# Side-chain chemistry of a minibinder against a FkbM methyltransferase domain

The chemical problem at this site is that greasy and polar groups sit side by side. A binder has to cover aromatic rings, prolines and aliphatic side chains without stranding the hydroxyls, amides and charges between them. The target is a methyltransferase FkbM domain-containing protein from Bacillales, and the binder is a 78-residue minibinder that meets it with two helices. Nothing here is measured: every structure and outcome is a prediction.

Target sequence: MLPFVKTNVLLNGINTTFLTHLADMYDGSGLRSGVFWSDILHQLSGAIKPGSRVLDAGANIGTTAIYLAKVQPGSIIYCFEPDPLNFSLLNINIALNNAQNIHTFNYALGSQSRFIDFYRSDINFGDHRSATPISPDHALGSFERLPYRVPMVTPIDFFEQCYRDEKPSYFDLIKIDTQGADFDILKACLPMISHESIVIIEYSPYHLLQKGTSKTEIENILRNFSEISYINPLKNPAHDSNTNIDQILSDYDLYSKEWKWFYDIVLRKKTKK

Starting binder: GRTRRDEEIDEDDEILLLLLAERIKMHQNQIKQMSRMIENGGPNVPIYRELKEGAKRNLKKAIRDYEEVKDEIERRRR

A model of the two together, with the target as the first chain:
Amino acid sequence: MLPFVKTNVLLNGINTTFLTHLADMYDGSGLRSGVFWSDILHQLSGAIKPGSRVLDAGANIGTTAIYLAKVQPGSIIYCFEPDPLNFSLLNINIALNNAQNIHTFNYALGSQSRFIDFYRSDINFGDHRSATPISPDHALGSFERLPYRVPMVTPIDFFEQCYRDEKPSYFDLIKIDTQGADFDILKACLPMISHESIVIIEYSPYHLLQKGTSKTEIENILRNFSEISYINPLKNPAHDSNTNIDQILSDYDLYSKEWKWFYDIVLRKKTKK
Amino acid sequence: GRTRRDEEIDEDDEILLLLLAERIKMHQNQIKQMSRMIENGGPNVPIYRELKEGAKRNLKKAIRDYEEVKDEIERRRR
Repeated sequence: MLPFVKTNVLLNGINTTFLTHLADMYDGSGLRSGVFWSDILHQLSGAIKPGSRVLDAGANIGTTAIYLAKVQPGSIIYCFEPDPLNFSLLNINIALNNAQNIHTFNYALGSQSRFIDFYRSDINFGDHRSATPISPDHALGSFERLPYRVPMVTPIDFFEQCYRDEKPSYFDLIKIDTQGADFDILKACLPMISHESIVIIEYSPYHLLQKGTSKTEIENILRNFSEISYINPLKNPAHDSNTNIDQILSDYDLYSKEWKWFYDIVLRKKTKK
Repeated sequence: GRTRRDEEIDEDDEILLLLLAERIKMHQNQIKQMSRMIENGGPNVPIYRELKEGAKRNLKKAIRDYEEVKDEIERRRR
């Protein structure tokens, strides 16, 4: 018997179908319930427009990309997913939903092109990492992580050399959720971020520390943005709430040993008058 | 009713073949993309050659895996 299940899912109110691996006890388990709500998807649905160019870094099995493709068929979505199994599921799920505005690429994104070591989670398929854990976090299934090699490319080089005729000058929406590589990817994306861009990025001090991302690196990257907020799930409806660089750096110090502590940051380079 | 052959072609076999076909496509696309990166030149060409050769090895394995599963499914139908 194969460890995969195909499920009809009401995803933020939209009918979808997902093939999920049974061992995925987190994201796959949520989708297998048949009804799934994401505050991040709600935020993105309010921002996406006809003609939007979307970068989905860490596309996983396609939850974000497929939702956005259905909400805005006039958008163009570029998905990067380095894990071969997740990437296969991503493409199968795109086909199951007849989403024709999604382009998928089996690479990690970063600041240089090379092979990198990647660590697979046996329990949480959204928690594949490019760094060795500093401590065991058996609740996330990382206790015996075995590395495998994946190709990494820079966003600029990849789009200039592989997408030359239709290379996006910038992305309108950028979602980054890679469980620790997030700020390395954001740094590599800076040349493709404009005053019109909205970036949503997972902030997990635990995973960032394990990747070796320093507070100084985080501060330097965040200084490229004039508006910083986070998605506050305690609001009704959930919406972004103000924060700042000092608070984000303080959270790093306080919570870098707490694997459950994370939130999503929204970044903008506001338009000048 | 249905023949025994029809009852042996089930959803699990279709899913397995789809996953393996996606791996073949994955590595075919990587070869094409790395070839374009190599043709454009620059200091990263040696890296793109390594990535291309890795994709070629993975493609050969993916094709073998696909054919082995396909043959096993056909053996079950006989």

Each trial mutates the best binder so far, called the parent sequence, and is compared with it.

## Trial 1: p.Glu22His

As far as binding the target goes, p.Glu22His is predicted to be strongly detrimental. In binder helix 1, Glu22 lies against the target's helical residues Ser88, Asn91 and Ile92. Histidine keeps Ser88 and Ile92 but loses Asn91, while binder Leu19 picks up Ser88. A rigid, mostly neutral ring may be a poor substitute for a flexible acid here. The parent sequence stays.

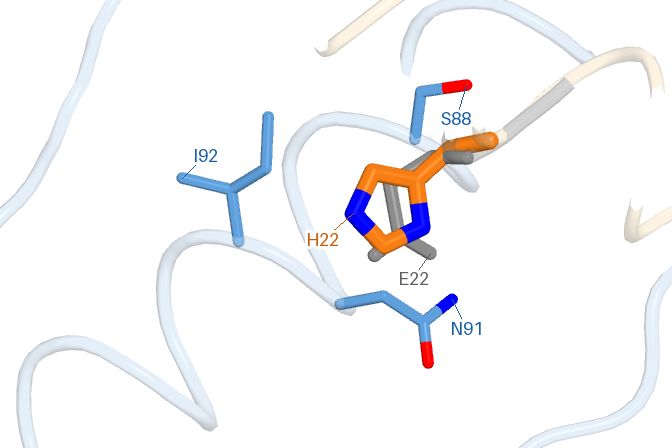
Binder p.Glu22His, with the old side chain in gray, the new one in orange, and target Ser88, Asn91 and Ile92 in blue. These views use one predicted model apiece and draw its polar contacts as dashes; the text goes by what most predictions agree on, which may be fewer bonds.

## Trial 2: p.Glu22Ala

Note that p.Glu22Ala is expected to weaken the complex greatly. Alanine reaches only target Ser88, giving up Asn91 and Ile92. Since both a ring and a methyl group fare badly, glutamate's reach, its charge or both probably matter. Binder Glu22 is kept.

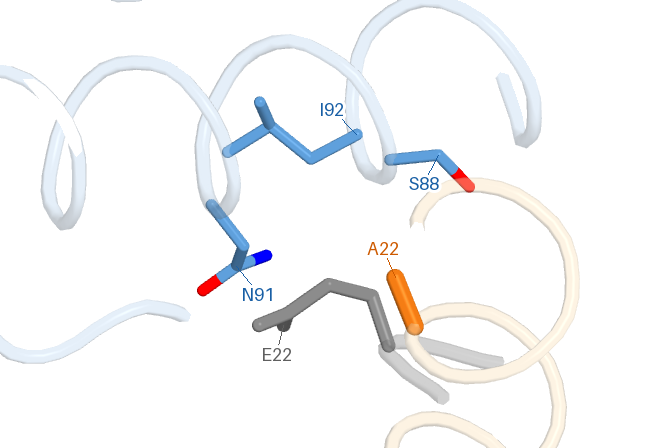
Binder p.Glu22Ala beside target Ser88, Asn91 and Ile92.

## Trial 3: p.Met26Ile/p.Gln33Met

Against the target, the p.Met26Ile/p.Gln33Met variant is predicted to perform far worse than the parent sequence. In helix 1, binder Met26 rests on target Pro84, Phe87 and Asn106, while binder Gln33 hydrogen-bonds to target Tyr107 and also touches Phe158 and Cys162. The variant cannot be placed reliably, so its contacts are unknown. Isoleucine is shorter and branched, and methionine lacks glutamine's amide, so either mutation could be responsible. Neither is kept.

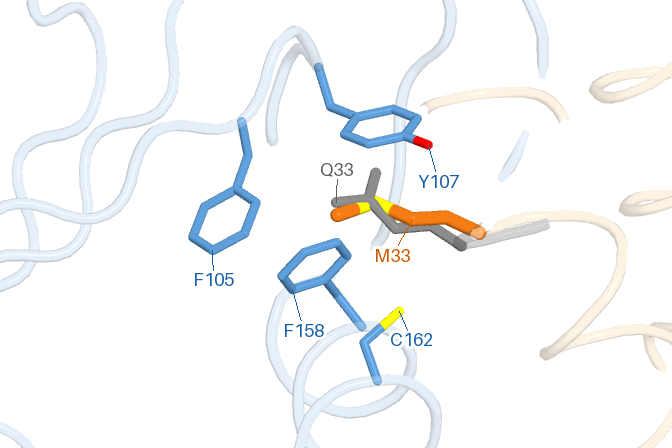
Binder p.Gln33Met among target Phe105, Tyr107, Phe158 and Cys162.

## Trial 4: p.Gln30Tyr

Predicted affinity after p.Gln30Tyr is sharply reduced. Binder Gln30, in helix 1, hydrogen-bonds to both the backbone and side chain of target Asn106 and leans on Tyr107. With tyrosine, no dependable binding geometry emerges. The bulky phenol presumably cannot reproduce the amide's pairing with this loop, and glutamine stays.

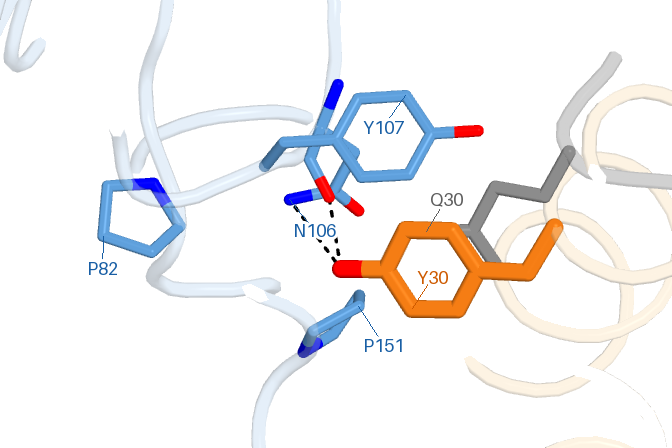
Binder p.Gln30Tyr with target Pro82, Asn106, Tyr107 and Pro151.

## Trial 5: p.Leu18Phe

For binding the target, p.Leu18Phe is computed to be detrimental. Binder Leu18, in helix 1, only grazes target Ile92, whereas phenylalanine settles against it. Binder Leu19, Met37 and Leu51 gain contacts too, but binder Glu22 loses target Asn91 and Ile92. The ring may win its place at the expense of a more useful neighbor, and it is not carried forward.

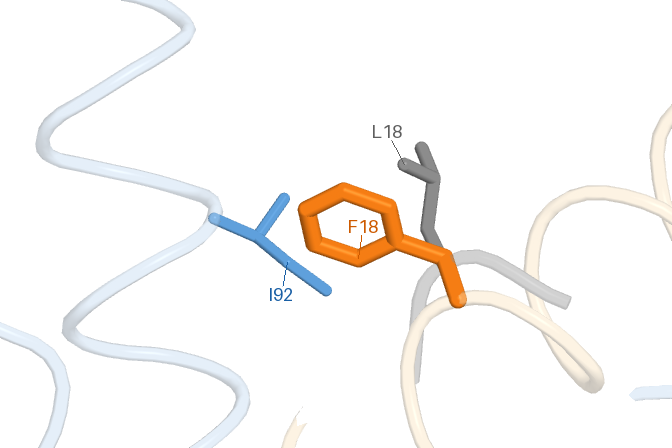
Binder p.Leu18Phe next to target Ile92.

## Trial 6: p.Leu19Lys

Expect p.Leu19Lys to weaken the complex severely. Binder Leu19, in helix 1, covers target Phe4 and Ile92, and the lysine variant has no trustworthy docked arrangement. The likely cost is stripping water from a charged amine against a nonpolar patch. Leucine stays.

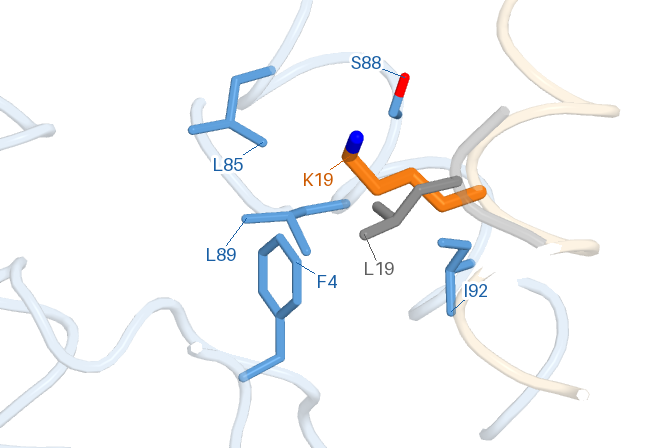
Binder p.Leu19Lys with target Phe4, Leu85, Ser88, Leu89 and Ile92.

## Trial 7: p.Gln33Trp

Against the target, the p.Gln33Trp variant is predicted to outperform the parent sequence. Tryptophan gives up the hydrogen bond to target Tyr107, still lies against Tyr107, Phe158 and Cys162, and adds Phe105. Elsewhere, binder Asp12 gains target Met1 and a hydrogen bond to the Leu2 backbone, and binder Leu18 closes on target Ile92. The indole plausibly suits this aromatic cluster, though the distant shifts may contribute. The mutation joins the parent sequence.

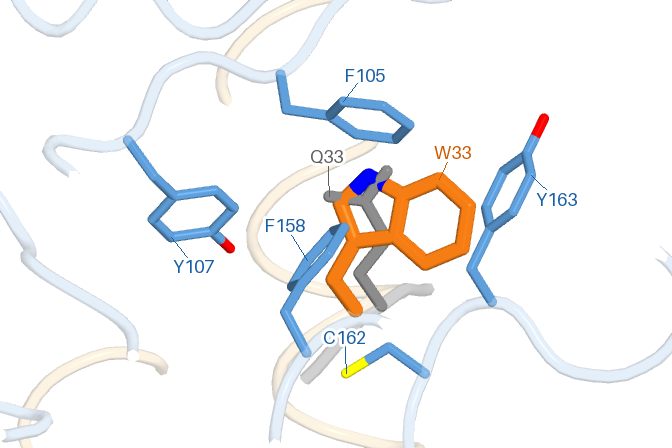
Binder p.Gln33Trp among target Phe105, Tyr107, Phe158, Cys162 and Tyr163.

## Trial 8: p.Leu51Phe

Modelled affinity after p.Leu51Phe is improved. In helix 2, binder Leu51 touches target Phe115 and Pro151, and phenylalanine extends that to Arg114 and Met152. Binder Ile47 gains target Arg114 and Phe115, and binder Arg23 gains target Pro84, although binder Trp33 slips off target Tyr107. A broad, flat ring seems to cover these strands more fully. It is carried forward.

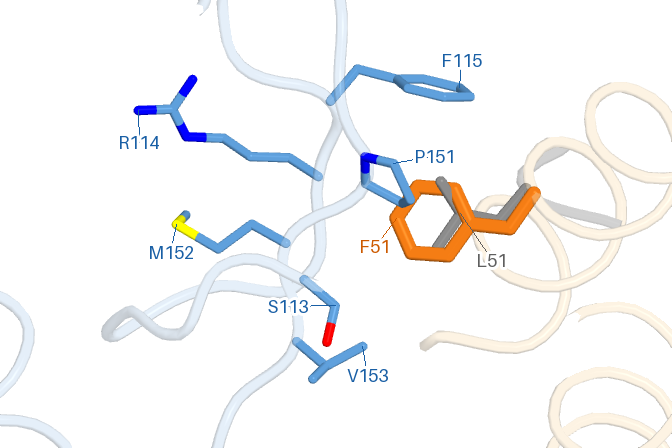
Binder p.Leu51Phe facing target Arg114, Phe115, Pro151 and Met152.

## Trial 9: p.Leu19Ile

As far as predicted binding goes, p.Leu19Ile is roughly neutral. Binder Leu19 now contacts target Phe4, Leu89 and Ile92. Isoleucine holds only Phe4, while binder Trp33 regains target Tyr107. Similar size and greasiness may be enough despite the lost contacts. The parent sequence keeps leucine.

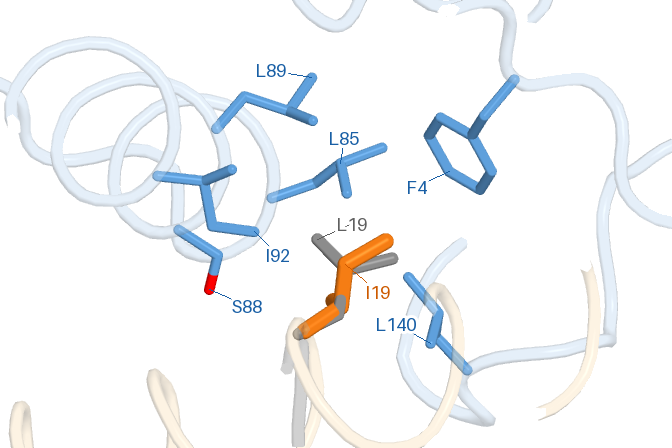
Binder p.Leu19Ile near target Phe4, Leu85, Leu89 and Ile92.

## Trial 10: p.Leu19Phe

Note that p.Leu19Phe is expected to weaken the complex. The ring retains target Phe4 and Ile92 and trades Leu89 for Leu85 and Ser88. Those contacts do not explain the decline, though an aromatic ring may fit less comfortably than a compact aliphatic group. The mutation is dropped.

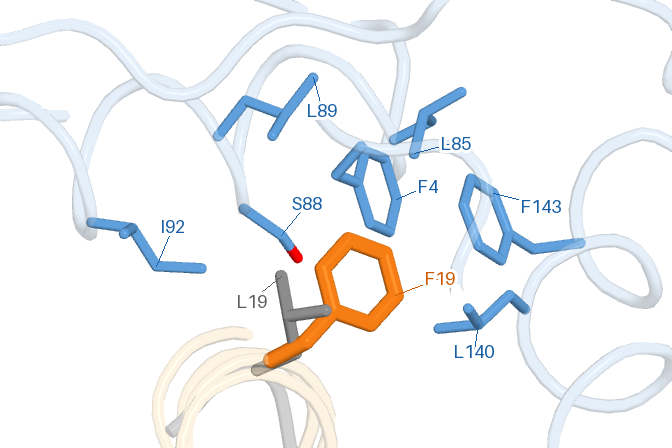
Binder p.Leu19Phe near target Phe4, Leu85, Ser88, Leu89 and Ile92.

## Trial 11: p.Asp12Gln/p.Gly54Phe

Against the target, the p.Asp12Gln/p.Gly54Phe variant is computed to perform better than the parent sequence. In helix 1, binder Asp12 touches target Leu2, whereas glutamine lies along Pro3 and Phe4 and hydrogen-bonds to the Phe4 backbone. In helix 2, binder Gly54 has no lasting contact, whereas phenylalanine reaches target Phe115 and Arg149.

Binder Leu19 and Trp33 gain target Ser88 and Tyr107, respectively, while binder Ile15, Arg23 and Tyr48 lose their links to target Leu2, Pro84 and Ser113. The new hydrogen bond and the added aromatic surface could each help, but their effects cannot be separated. Both mutations are kept.

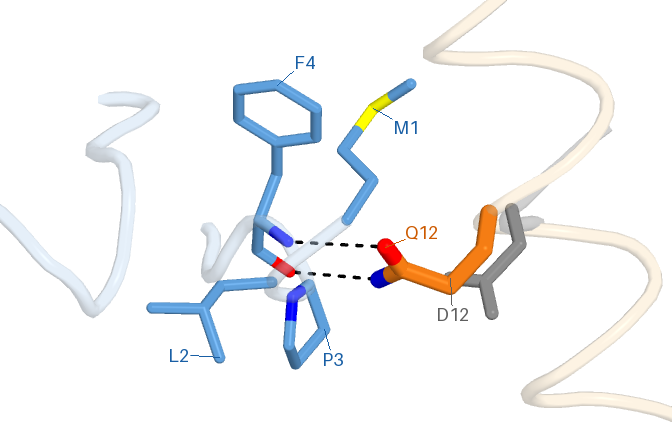
Binder p.Asp12Gln alongside target Met1, Leu2, Pro3 and Phe4.

## Trial 12: p.Leu19Ile

Predicted affinity after p.Leu19Ile, now in the updated parent sequence, is essentially unchanged. Leucine touches target Phe4, Ser88, Leu89 and Ile92. Isoleucine touches Phe4 and Leu85 and hydrogen-bonds through its own backbone to Ser88. The two isomers again look interchangeable, and leucine stays.

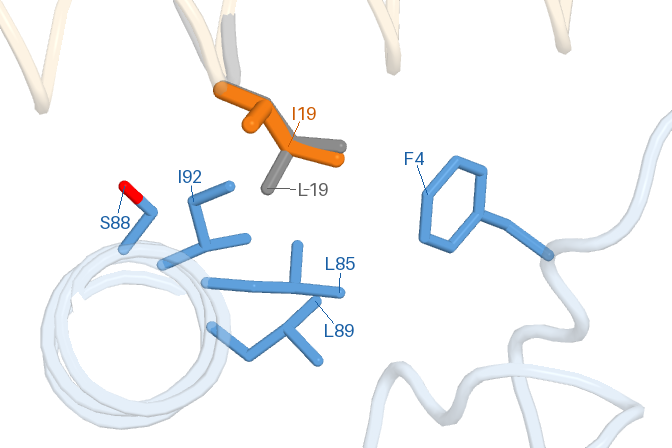
Binder p.Leu19Ile with target Phe4, Leu85, Ser88, Leu89 and Ile92.

## Trial 13: p.Trp33Gln

For binding the target, p.Trp33Gln is predicted to be about neutral. Glutamine loses target Phe105 but restores the Tyr107 hydrogen bond, and binder Tyr48 gains a hydrogen bond to target Gln161. The contacts do not clearly explain why tryptophan's earlier advantage disappears. Perhaps the mutations added since then make it less important. Tryptophan is retained.

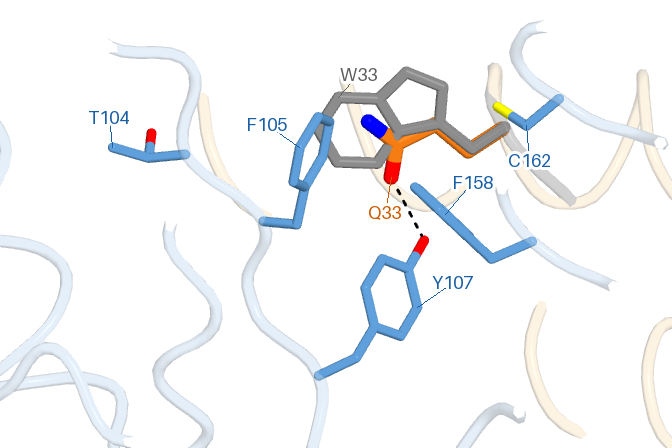
Binder p.Trp33Gln among target Phe105, Tyr107, Phe158 and Cys162.

## Trial 14: p.Trp33His

Expect p.Trp33His to leave the complex about as stable as before. Like glutamine, histidine loses target Phe105, hydrogen-bonds to Tyr107 and stays against Tyr107, Phe158 and Cys162. In this background, a polar bond apparently offsets the smaller surface. The parent sequence is unchanged.

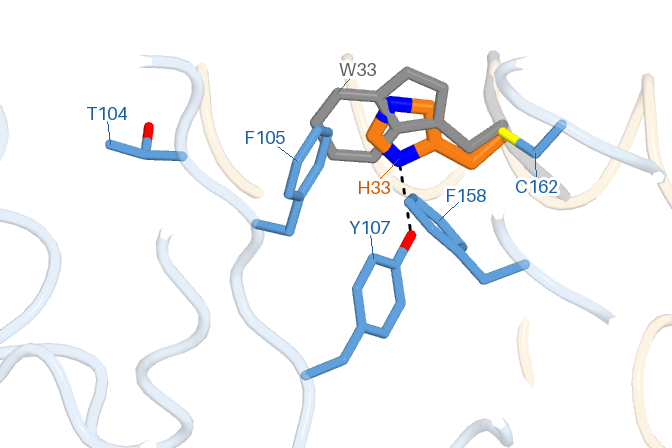
Binder p.Trp33His among target Phe105, Tyr107, Phe158 and Cys162.

## Trial 15: p.Ile15Glu/p.Phe51Asp

Against the target, the p.Ile15Glu/p.Phe51Asp variant is predicted to fare far worse than the parent sequence. Binder Ile15, in helix 1, covers the target's Phe4 and Leu19, while binder Phe51 spans target Ser113, Arg114, Phe115, Pro151 and Met152. The variant's placement is too uncertain to read contacts from. Both mutations put a carboxylate against largely nonpolar surface, which is probably costly, but neither can be blamed alone. Both are discarded.

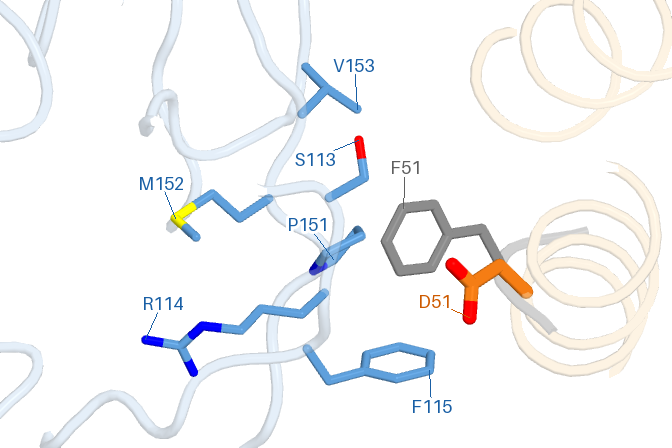
Binder p.Phe51Asp, laid onto the parent sequence's pose, with target Arg114, Phe115, Pro151 and Met152.

## The design with p.Asp12Gln/p.Gln33Trp/p.Leu51Phe/p.Gly54Phe

This combination is the best of the series. It is predicted to bind far better than the starting binder, and its interface is modelled with confidence.

Final binder: GRTRRDEEIDEQDEILLLLLAERIKMHQNQIKWMSRMIENGGPNVPIYREFKEFAKRNLKKAIRDYEEVKDEIERRRR

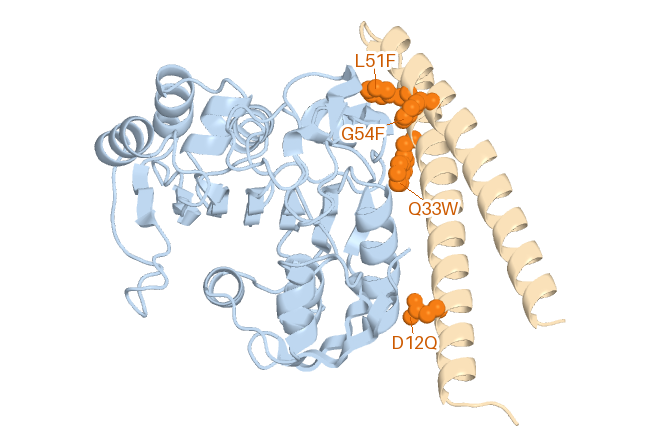
The final complex, with the target in pale blue, the binder in pale orange, and side chains that differ from the start as orange spheres.

## What the predictions favor

On binder helix 1, the predictions favor nonpolar cover for target Phe4 and Ile92, supplied by isoleucine at 15, leucine at 18, and leucine or isoleucine at 19. They also favor glutamate at 22, beside target Ser88, and glutamine at 30, bonded to target Asn106. Binder Met26 is worth keeping, although it, like Ile15, is only mutated as part of a pair. Binder position 33 accepts tryptophan, glutamine or histidine in the final background.

On helix 2, they favor phenylalanine at 51, over target Phe115 and Pro151. Binder Phe54 extends that cover and is favored jointly with binder Gln12, which bonds to the target's backbone.

The binder changes to avoid are lysine at 19, acids at 15 and 51 together, phenylalanine at 18 or 19, histidine or alanine at 22, tyrosine at 30, and isoleucine at 26 paired with methionine at 33. Added aromatic bulk is predicted to pay off over the target's strands around Phe115, but to hurt beside its helix at Ile92.